User: The target is the S1 motif domain of Escherichia coli small ribosomal subunit protein bS1: GSIVRGVVVAIDKDVVLVDAGLKSESAIPAEQFKNAQGELEIQVGDEVDVALDAVEDGFGETLLSRE
The starting design is an antibody Fv, numbered sequentially along each chain: VH: QVQLKESGPGLVQPSQTLSLTCTVSGFSITDERMNWVRQATGRGLEWMGGVGANDYTHYNSALKSRLTITRDTSKSQVFLKMHSLQSEDTATYYCARPSIDLEHLTFYIDAWGQGTTVTVSS VL: DIQMTQSPASLSASLGETVTIECRASEDIEDSLAWYQQKPGKSPQLLIYNADTLDTGVPSRFSGSGSGTQYSLKINSLQSEDVASYFCQHSDGFRYTFGGGTKLELK

Computed backbone of the complex, before any changes:
């Protein structure tokens, strides 16, 4: 799968919504953005890297920004 | 229990603005996405739009230019405003709560309001 | 945008018959499909999500199947309370698309 850069536009209860310039926003399970203590490590406006393949399979995978 | 109740005018005149309220109970809308769906008599269901966390909205592109969906989380209410009403806007309007199967990341609607019927006089 | 095409538009059947309603997607939706029942004068109610998973309390005579672009709702041994309109639905999480509906009547 491909990695794309997107912006967090909303944080719903179970999913984080990311706008990566695709045909629609991507919904990524919120658990992928939590640290070992269960704390969410992102906020609206953050840039995140996501795997396109995981989005196509119904699950997003977050790669931490190296920026 | 989860309940959704739409309210608004029953009869409106063309070119007027429609204002509807969905009042929810049994859950918090703060981090839930709420949708409006309408159905003309004897016709199919049409998704209109929704609003969720951070007041982030999505709209049906055919309605976007005249539709605004907002909410007041402290009152557990979701609102729909639609300008420039015409006879084809005659429909029953539903508010709806989506749900997600996280294992398969699939989205559906697990609760519907009772609906409120709006007739645009011709 | 993904389009959902539902057939037939209307259907008449007798008590005890098995009926099938079809839903086709314009592209592969990977089982992201739900079915709703709307009895006369009532709101829609969820029947099936994830293409084949029955919602709690839905009678086992209802079943869903399919994959890719082609999905079906089947009602075994039709009962009088099954008189309703049925709708399929797909969503990408934000936008929702419904099939045109199938009106089921008793013969």
């Amino acid at each position: 799968g491909s990695i794309v850069r997107g912006v967090v536009v909303a944080i719903d209860k179970d999913v984080v919504l990311v706008d990566a310039g695709l045909k629609s926003e991507s919904a990524i399970p919120a658990e992928q953005f939590k640290n070992a203590q269960g704390e969410l490590e992102i906020q609206v406006g953050d840039e995140v890297d996501v795997a396109l393949d995981a989005v196509e399979d119904g699950f997003g995978e977050t790669l931490l920004s190296r920026e | 229990q989860v309940q959704l109740k739409e309210s608004g005018p029953g009869l409106v005149q063309p070119s007027q603005t429609l204002s509807l309220t969905c009042t929810v109970s049994g859950f918090s809308i703060t981090d839930e996405r709420m949708n409006w769906v309408r159905q003309a008599t004897g016709r199919g269901l049409e998704w209109m739009g929704g609003v969720g966390a951070n007041d982030y909205t999505h709209y049906n592109s055919a309605l976007k230019s005249r539709l605004t969906i907002t909410r007041d989380t402290s009152k557990s209410q979701v609102f729909l405003k639609m300008h420039s009403l015409q006879s084809e806007d005659t429909a029953t309007y539903y508010c709806a709560r989506p749900s997600i199967d996280l294992e398969h990341l699939t989205f559906y609607i697990d609760a519907w309001g009772q609906g409120t019927t709006v007739t645009v006089s011709s | 945008d993904i389009q959902m095409t539902q057939s037939p538009a209307s259907l008449s059947a007798s008590l005890g018959e098995t009926v099938t309603i079809e839903c086709r997607a314009s592209e592969d939706i990977e089982d992201s499909l739900a079915w709703y029942q709307q009895k006369p004068g009532k709101s829609p109610q969820l029947l099936i999500y994830n293409a084949d998973t029955l919602d709690t309390g839905v009678p086992s005579r209802f079943s869903g199947s399919g994959s890719g672009t082609q999905y079906s709702l089947k009602i075994n041994s039709l009962q009088s309370e099954d008189v309703a309109s049925y709708f399929c639905q797909h969503s990408d999480g934000f936008r929702y698309t419904f099939g045109g509906g199938t009106k089921l009547e008793l013969k």
How does it sit?

Expert: Every structure and effect described here comes from prediction, with no binding measurements behind it. Heavy Asp31, Arg33, Ala53 and Asn54 meet the target's Ile11 to Lys13, while heavy Tyr56 and His58 reach its Glu25. CDR-H3 touches target Asp14 and Ala27, and light Phe94 lies across the neighbouring strands.

User: The first trial puts leucine in place of light Phe94, which rests on target Leu17, Glu25, Ser26 and Ala27. Is this a gain-of-affinity mutation?

Expert: No, predicted affinity falls. The variant has no reliable pose, but leucine probably covers these strands less well than a flat ring.

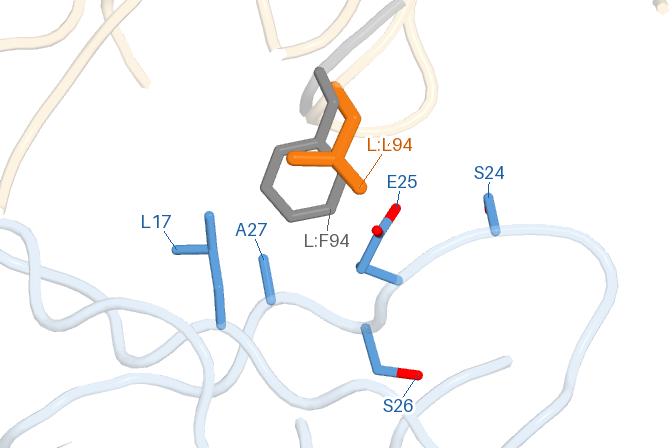
Leucine in place of light Phe94, overlaid on the earlier pose near target Leu17 and Ala27, with the old side chain gray, the new orange and the target blue. Only one of the repeated predictions is pictured each time, with dashes for its possible hydrogen bonds; the text goes by what most predictions agree on, which may be fewer bonds.

User: Next comes the same leucine, plus serine in place of heavy Asp31, which touches target Lys13 and shares a backbone hydrogen bond with it. Tell me if this compromises binding.

Expert: Yes, predicted binding is severely compromised, and the pose is uncertain. Leucine alone costs less, so serine seems to add harm, perhaps by removing a negative charge near Lys13.

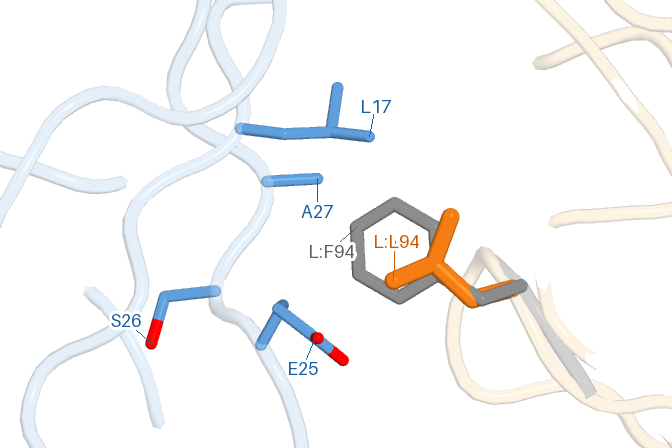
Leucine in place of light Phe94, overlaid on the earlier pose near target Leu17 and Glu25.

User: Heavy Tyr56 lies against target Val9, Ala10 and Glu25, hydrogen bonding to the last. Say what lysine in its place does to the interaction.

Expert: It greatly loosens the modelled interaction, leaving no dependable pose. Lysine could pair with Glu25, but that apparently cannot replace the ring's packing.

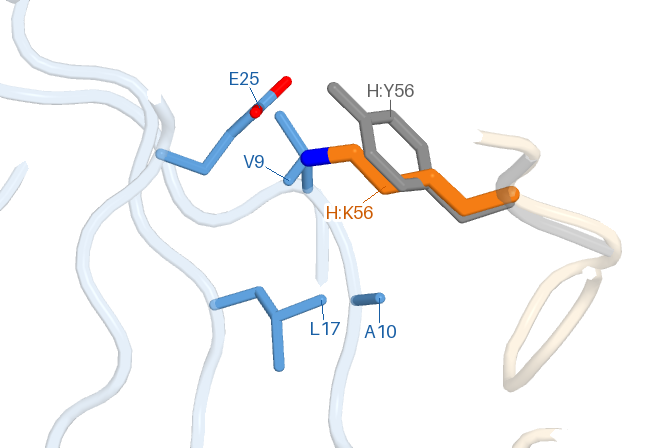
Lysine in place of heavy Tyr56, overlaid on the earlier pose near target Val9, Ala10 and Glu25.

User: Heavy Asn54 hydrogen bonds to the target's Ile11 backbone and touches Val44; heavy Leu102 touches target Asp14. Evaluate tryptophan in place of Asn54 with phenylalanine in place of Leu102.

Expert: Predicted affinity decreases. No placement is trustworthy, and either larger ring could be responsible.

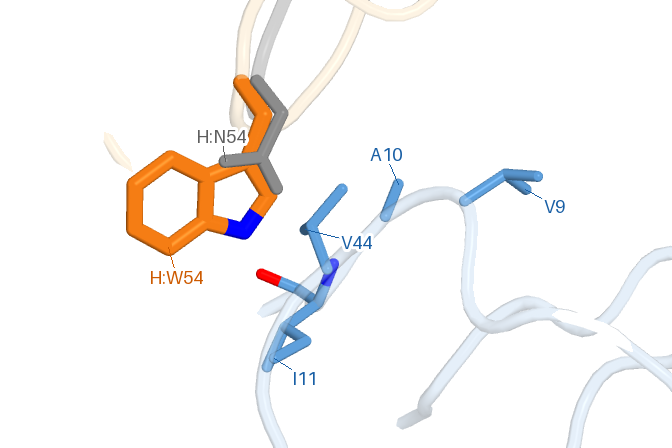
Tryptophan in place of heavy Asn54, overlaid on the earlier pose near target Ile11 and Val44.

User: Does isoleucine in place of heavy Tyr56, the ring against target Val9, Ala10 and Glu25, disrupt association?

Expert: Yes, predicted association is badly disrupted, again without a settled pose. Hydrophobicity alone seems insufficient: isoleucine offers neither a flat face nor a hydrogen bond to Glu25.

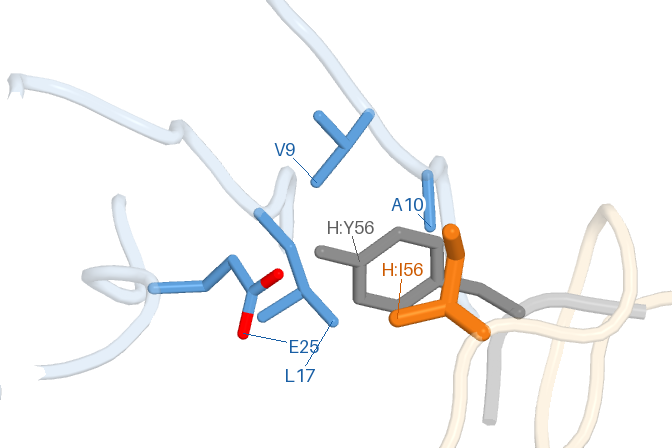
Isoleucine in place of heavy Tyr56, with target Val9, Ala10 and Glu25.

User: Take tyrosine in place of heavy Asn54, which bonds to target Ile11, and tryptophan in place of light Phe94, which covers target Leu17 and Ala27. Is that an improvement on the best design so far?

Expert: No, it is predicted to be a large step backward. No clear pose emerges; crowding at either site is plausible.

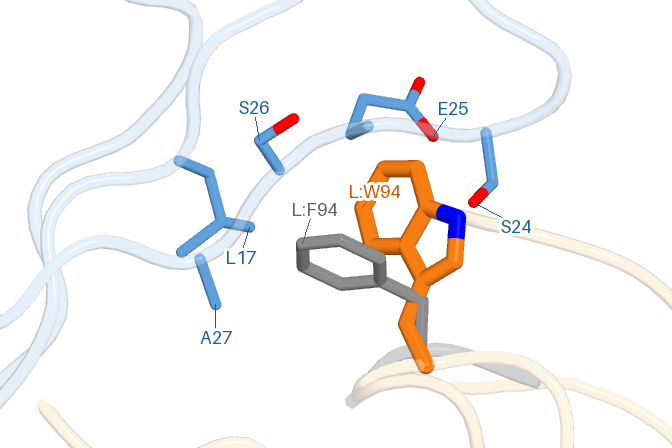
Tryptophan in place of light Phe94, overlaid on the earlier pose near target Leu17 and Ala27.

User: Heavy Ala53 touches target Asp12 and hydrogen bonds to it through its backbone. Is glycine in its place a gain-of-affinity mutation?

Expert: Yes, predicted affinity improves, making this the best design so far. The backbone bond survives, and losing the methyl group may let the loop settle more comfortably against Asp12.

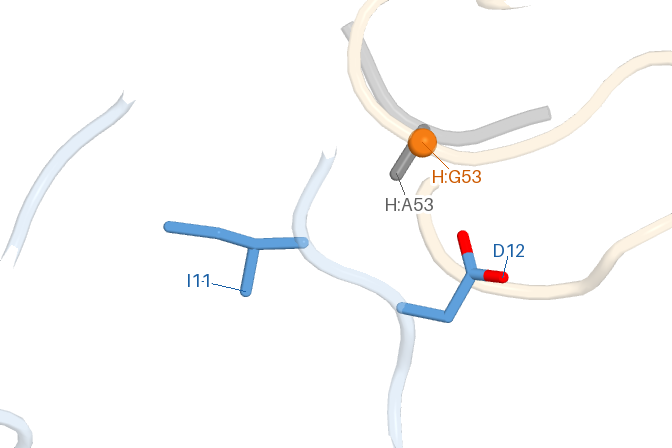
Glycine in place of heavy Ala53, with target Ile11 and Asp12.

User: Tell me if isoleucine in place of that heavy Gly53, with its backbone bond to target Asp12, compromises binding.

Expert: Yes, predicted binding is compromised, so glycine stays. Isoleucine keeps the bond and touches target Ile11 and Asp12, but heavy Asp31 and Asn54 lose their hydrogen bonds to the target backbone. Bulk here probably displaces the neighbours.

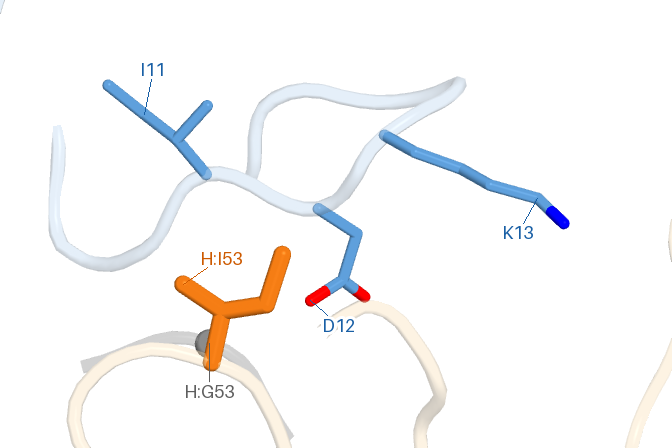
Isoleucine in place of heavy Gly53, with target Ile11, Asp12 and Lys13.

User: Light Asp92 only grazes target Ala27 and Gly58. Say what serine in its place does to the interaction.

Expert: It tightens the modelled interaction and is carried forward. Serine hydrogen bonds to the target's Glu56 backbone and touches Asp57, while heavy Ile100 and Phe107 gain contact with target Phe59. Removing a negative charge likely eases the approach to this acidic loop.

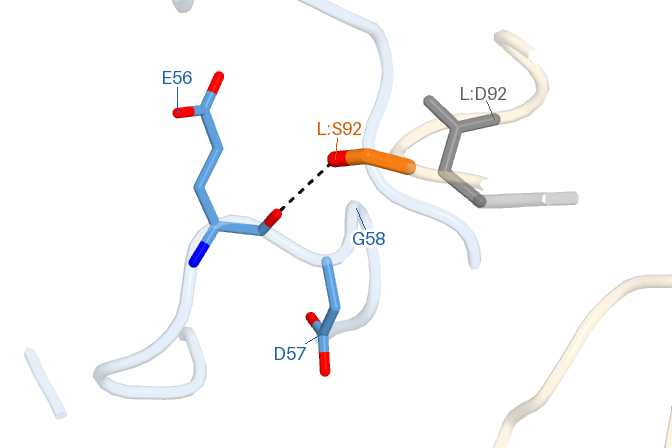
Serine in place of light Asp92, with target Glu56, Asp57 and Gly58.

User: Heavy Asp31 now touches target Asp12 and Lys13, and heavy Gly52 skims Asp12. Evaluate valine in place of Asp31 with leucine in place of Gly52.

Expert: Predicted affinity decreases sharply. Both new residues make only glancing contact. Light Ser92 gains a bond to the target's Asp57 backbone, but heavy Gly53 and Asn54 lose theirs to Asp12 and Ile11. Either mutation might unseat these loops.

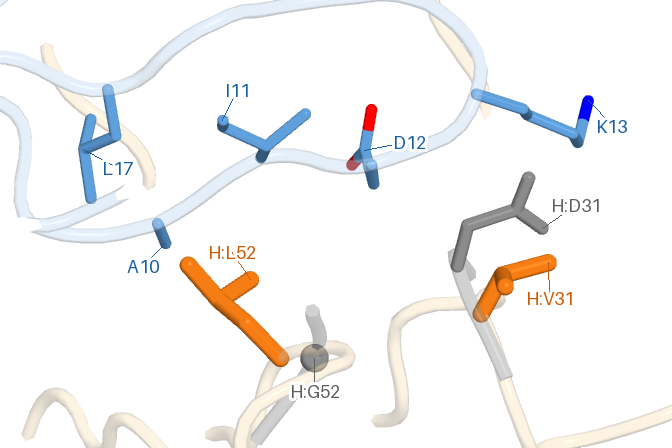
Valine and leucine in place of heavy Asp31 and Gly52, with target Ala10 to Lys13 and Leu17.

User: Heavy Glu32 forms a salt bridge with target Lys13, which heavy Asp31 also touches. Does threonine in place of Asp31, with tyrosine in place of Glu32, disrupt association?

Expert: Yes, predicted association is strongly disrupted. Both still touch Lys13, but the salt bridge is gone, and heavy Asn54 shifts its bond from target Ile11 to Val9. Stripping both acids from beside the lysine is a likely cause.

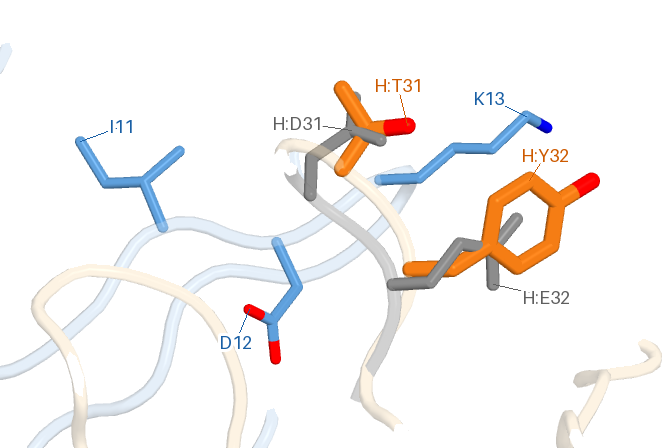
Threonine and tyrosine in place of heavy Asp31 and Glu32, with target Asp12 and Lys13.

User: Consider tryptophan in place of both heavy Glu32, the partner of target Lys13, and heavy Tyr56, now touching target Val9, Ala10, Leu17 and Glu25. Does that improve on the best design so far?

Expert: No, it is a predicted step backward. Trp56 keeps the Glu25 bond and all the packing except on Leu17. Trp32 touches Lys13 without a salt bridge, and heavy Asn54 again shifts to Val9. The lost charge pair may matter, though neither mutation is tested alone.

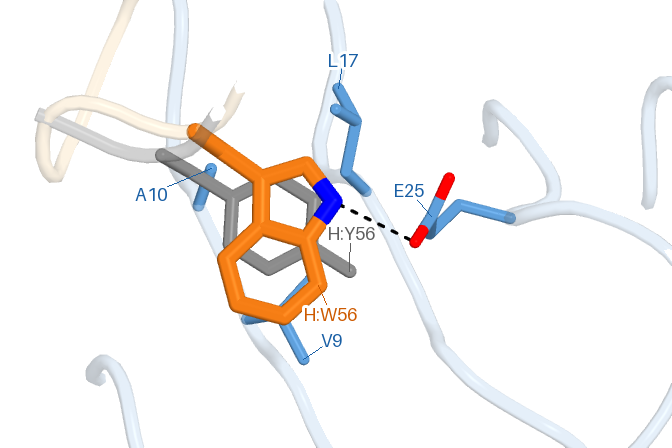
Tryptophan in place of heavy Tyr56, with target Val9, Ala10, Leu17 and Glu25.

User: Heavy His58 has no steady contact by now, and light Gly93 shares a backbone hydrogen bond with target Asp57. Do leucine in place of His58 and asparagine in place of Gly93 give a gain of affinity?

Expert: Yes, predicted affinity improves, and both are kept. Leu58 rests on target Glu25, while Asn93 touches Glu25 and Ser26 and hydrogen bonds to the Ala27 backbone. Heavy Ile100 trades target Asp14 and Phe59 for Val15. A closer fit along the strand may explain the gain, but the credit cannot be divided.

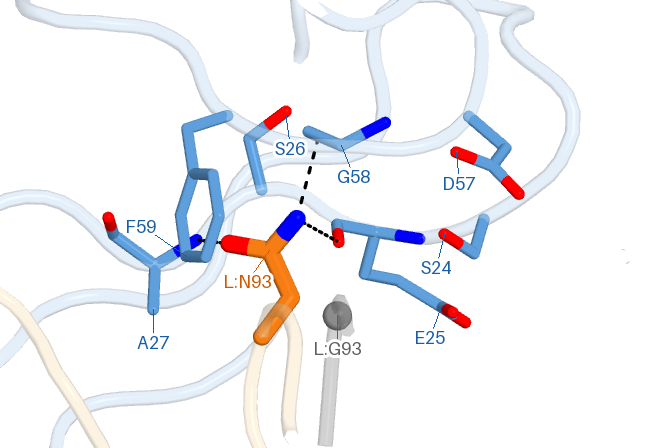
Asparagine in place of light Gly93, with target Glu25 to Ala27 and Asp57.

User: Heavy Arg33 lies against target Asp12 and forms a salt bridge with it. Tell me if proline in its place compromises binding.

Expert: Yes, predicted binding is heavily compromised, with no credible pose. Proline removes the charge pair and may also distort the backbone.

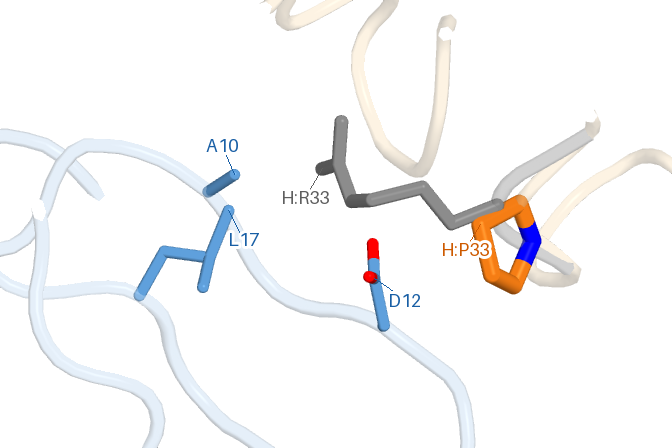
Proline in place of heavy Arg33, overlaid on the earlier pose near target Asp12.

User: Say what glutamate in place of heavy Asp31, beside target Asp12 and Lys13, and threonine in place of heavy Arg33, the partner of Asp12, do to the interaction.

Expert: They greatly loosen the modelled interaction. Glu31 keeps the backbone bond to Lys13, and Thr33 hydrogen bonds to Asp12, but some packing on target Glu25 and Ala27 disappears. As with proline, the missing salt bridge is a suspect, although glutamate may contribute.

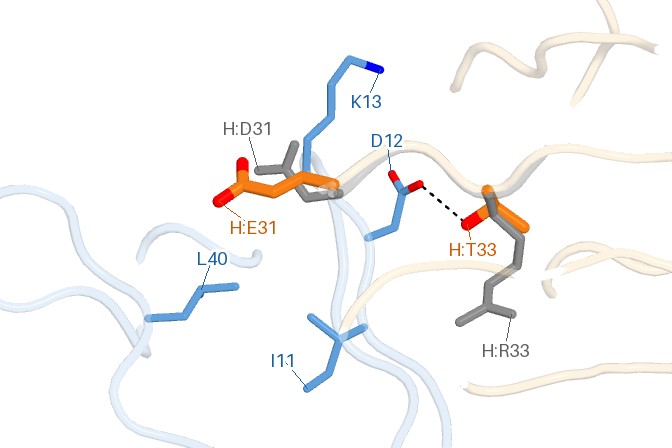
Glutamate and threonine in place of heavy Asp31 and Arg33, with the old binder overlaid on the new pose near target Asp12 and Lys13.

User: Evaluate methionine in place of heavy Leu58, which rests on target Glu25.

Expert: There is no discernible effect on predicted affinity, so leucine stays. Methionine makes the same contact, and heavy Arg33 gains one with target Leu17. Either nonpolar side chain seems adequate.

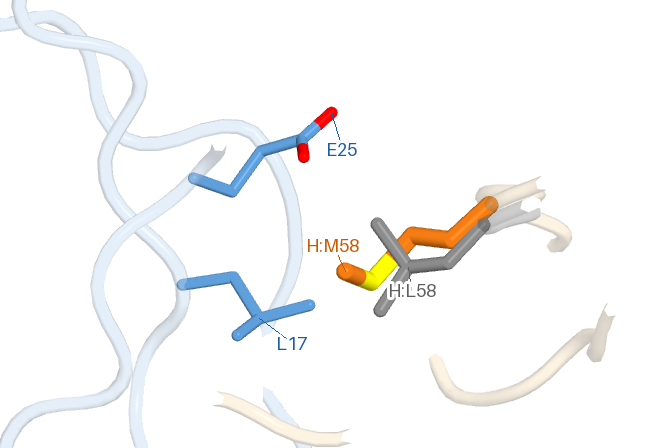
Methionine in place of heavy Leu58, with target Leu17 and Glu25.

User: Which design is best overall, and what does this target want?

Expert: The best carries heavy Gly53 and Leu58 with light Ser92 and Asn93: VH: QVQLKESGPGLVQPSQTLSLTCTVSGFSITDERMNWVRQATGRGLEWMGGVGGNDYTLYNSALKSRLTITRDTSKSQVFLKMHSLQSEDTATYYCARPSIDLEHLTFYIDAWGQGTTVTVSS VL: DIQMTQSPASLSASLGETVTIECRASEDIEDSLAWYQQKPGKSPQLLIYNADTLDTGVPSRFSGSGSGTQYSLKINSLQSEDVASYFCQHSSNFRYTFGGGTKLELK

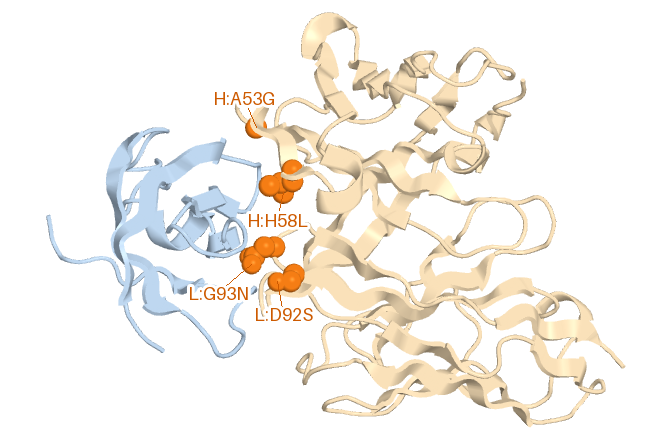
The final complex, target pale blue and binder pale orange, with side chains that differ from the start as orange spheres.

It is predicted to bind far better than the start, with moderate confidence in the interface.

The predictions favor matched charges at the target's Asp12 and Lys13, supplied by heavy Arg33 and Glu32, with Asp31 alongside. Nearby, they favor glycine at heavy 53 and keeping Asn54 bonded to the target's Ile11 backbone.

Across the strands, they favor tyrosine at heavy 56, phenylalanine at light 94, and leucine or methionine at heavy 58. Light Asn93 bonds to the target's Ala27 backbone, light Arg95 pairs with its Glu25, and neutral serine is preferred to aspartate at light 92, near its acidic loop.

They argue against bulk around heavy 52 to 54, losing either ring, and giving up the salt bridges with Asp12 and Lys13, though the evidence for heavy 31, 32, 52 and 54 comes only from paired mutations.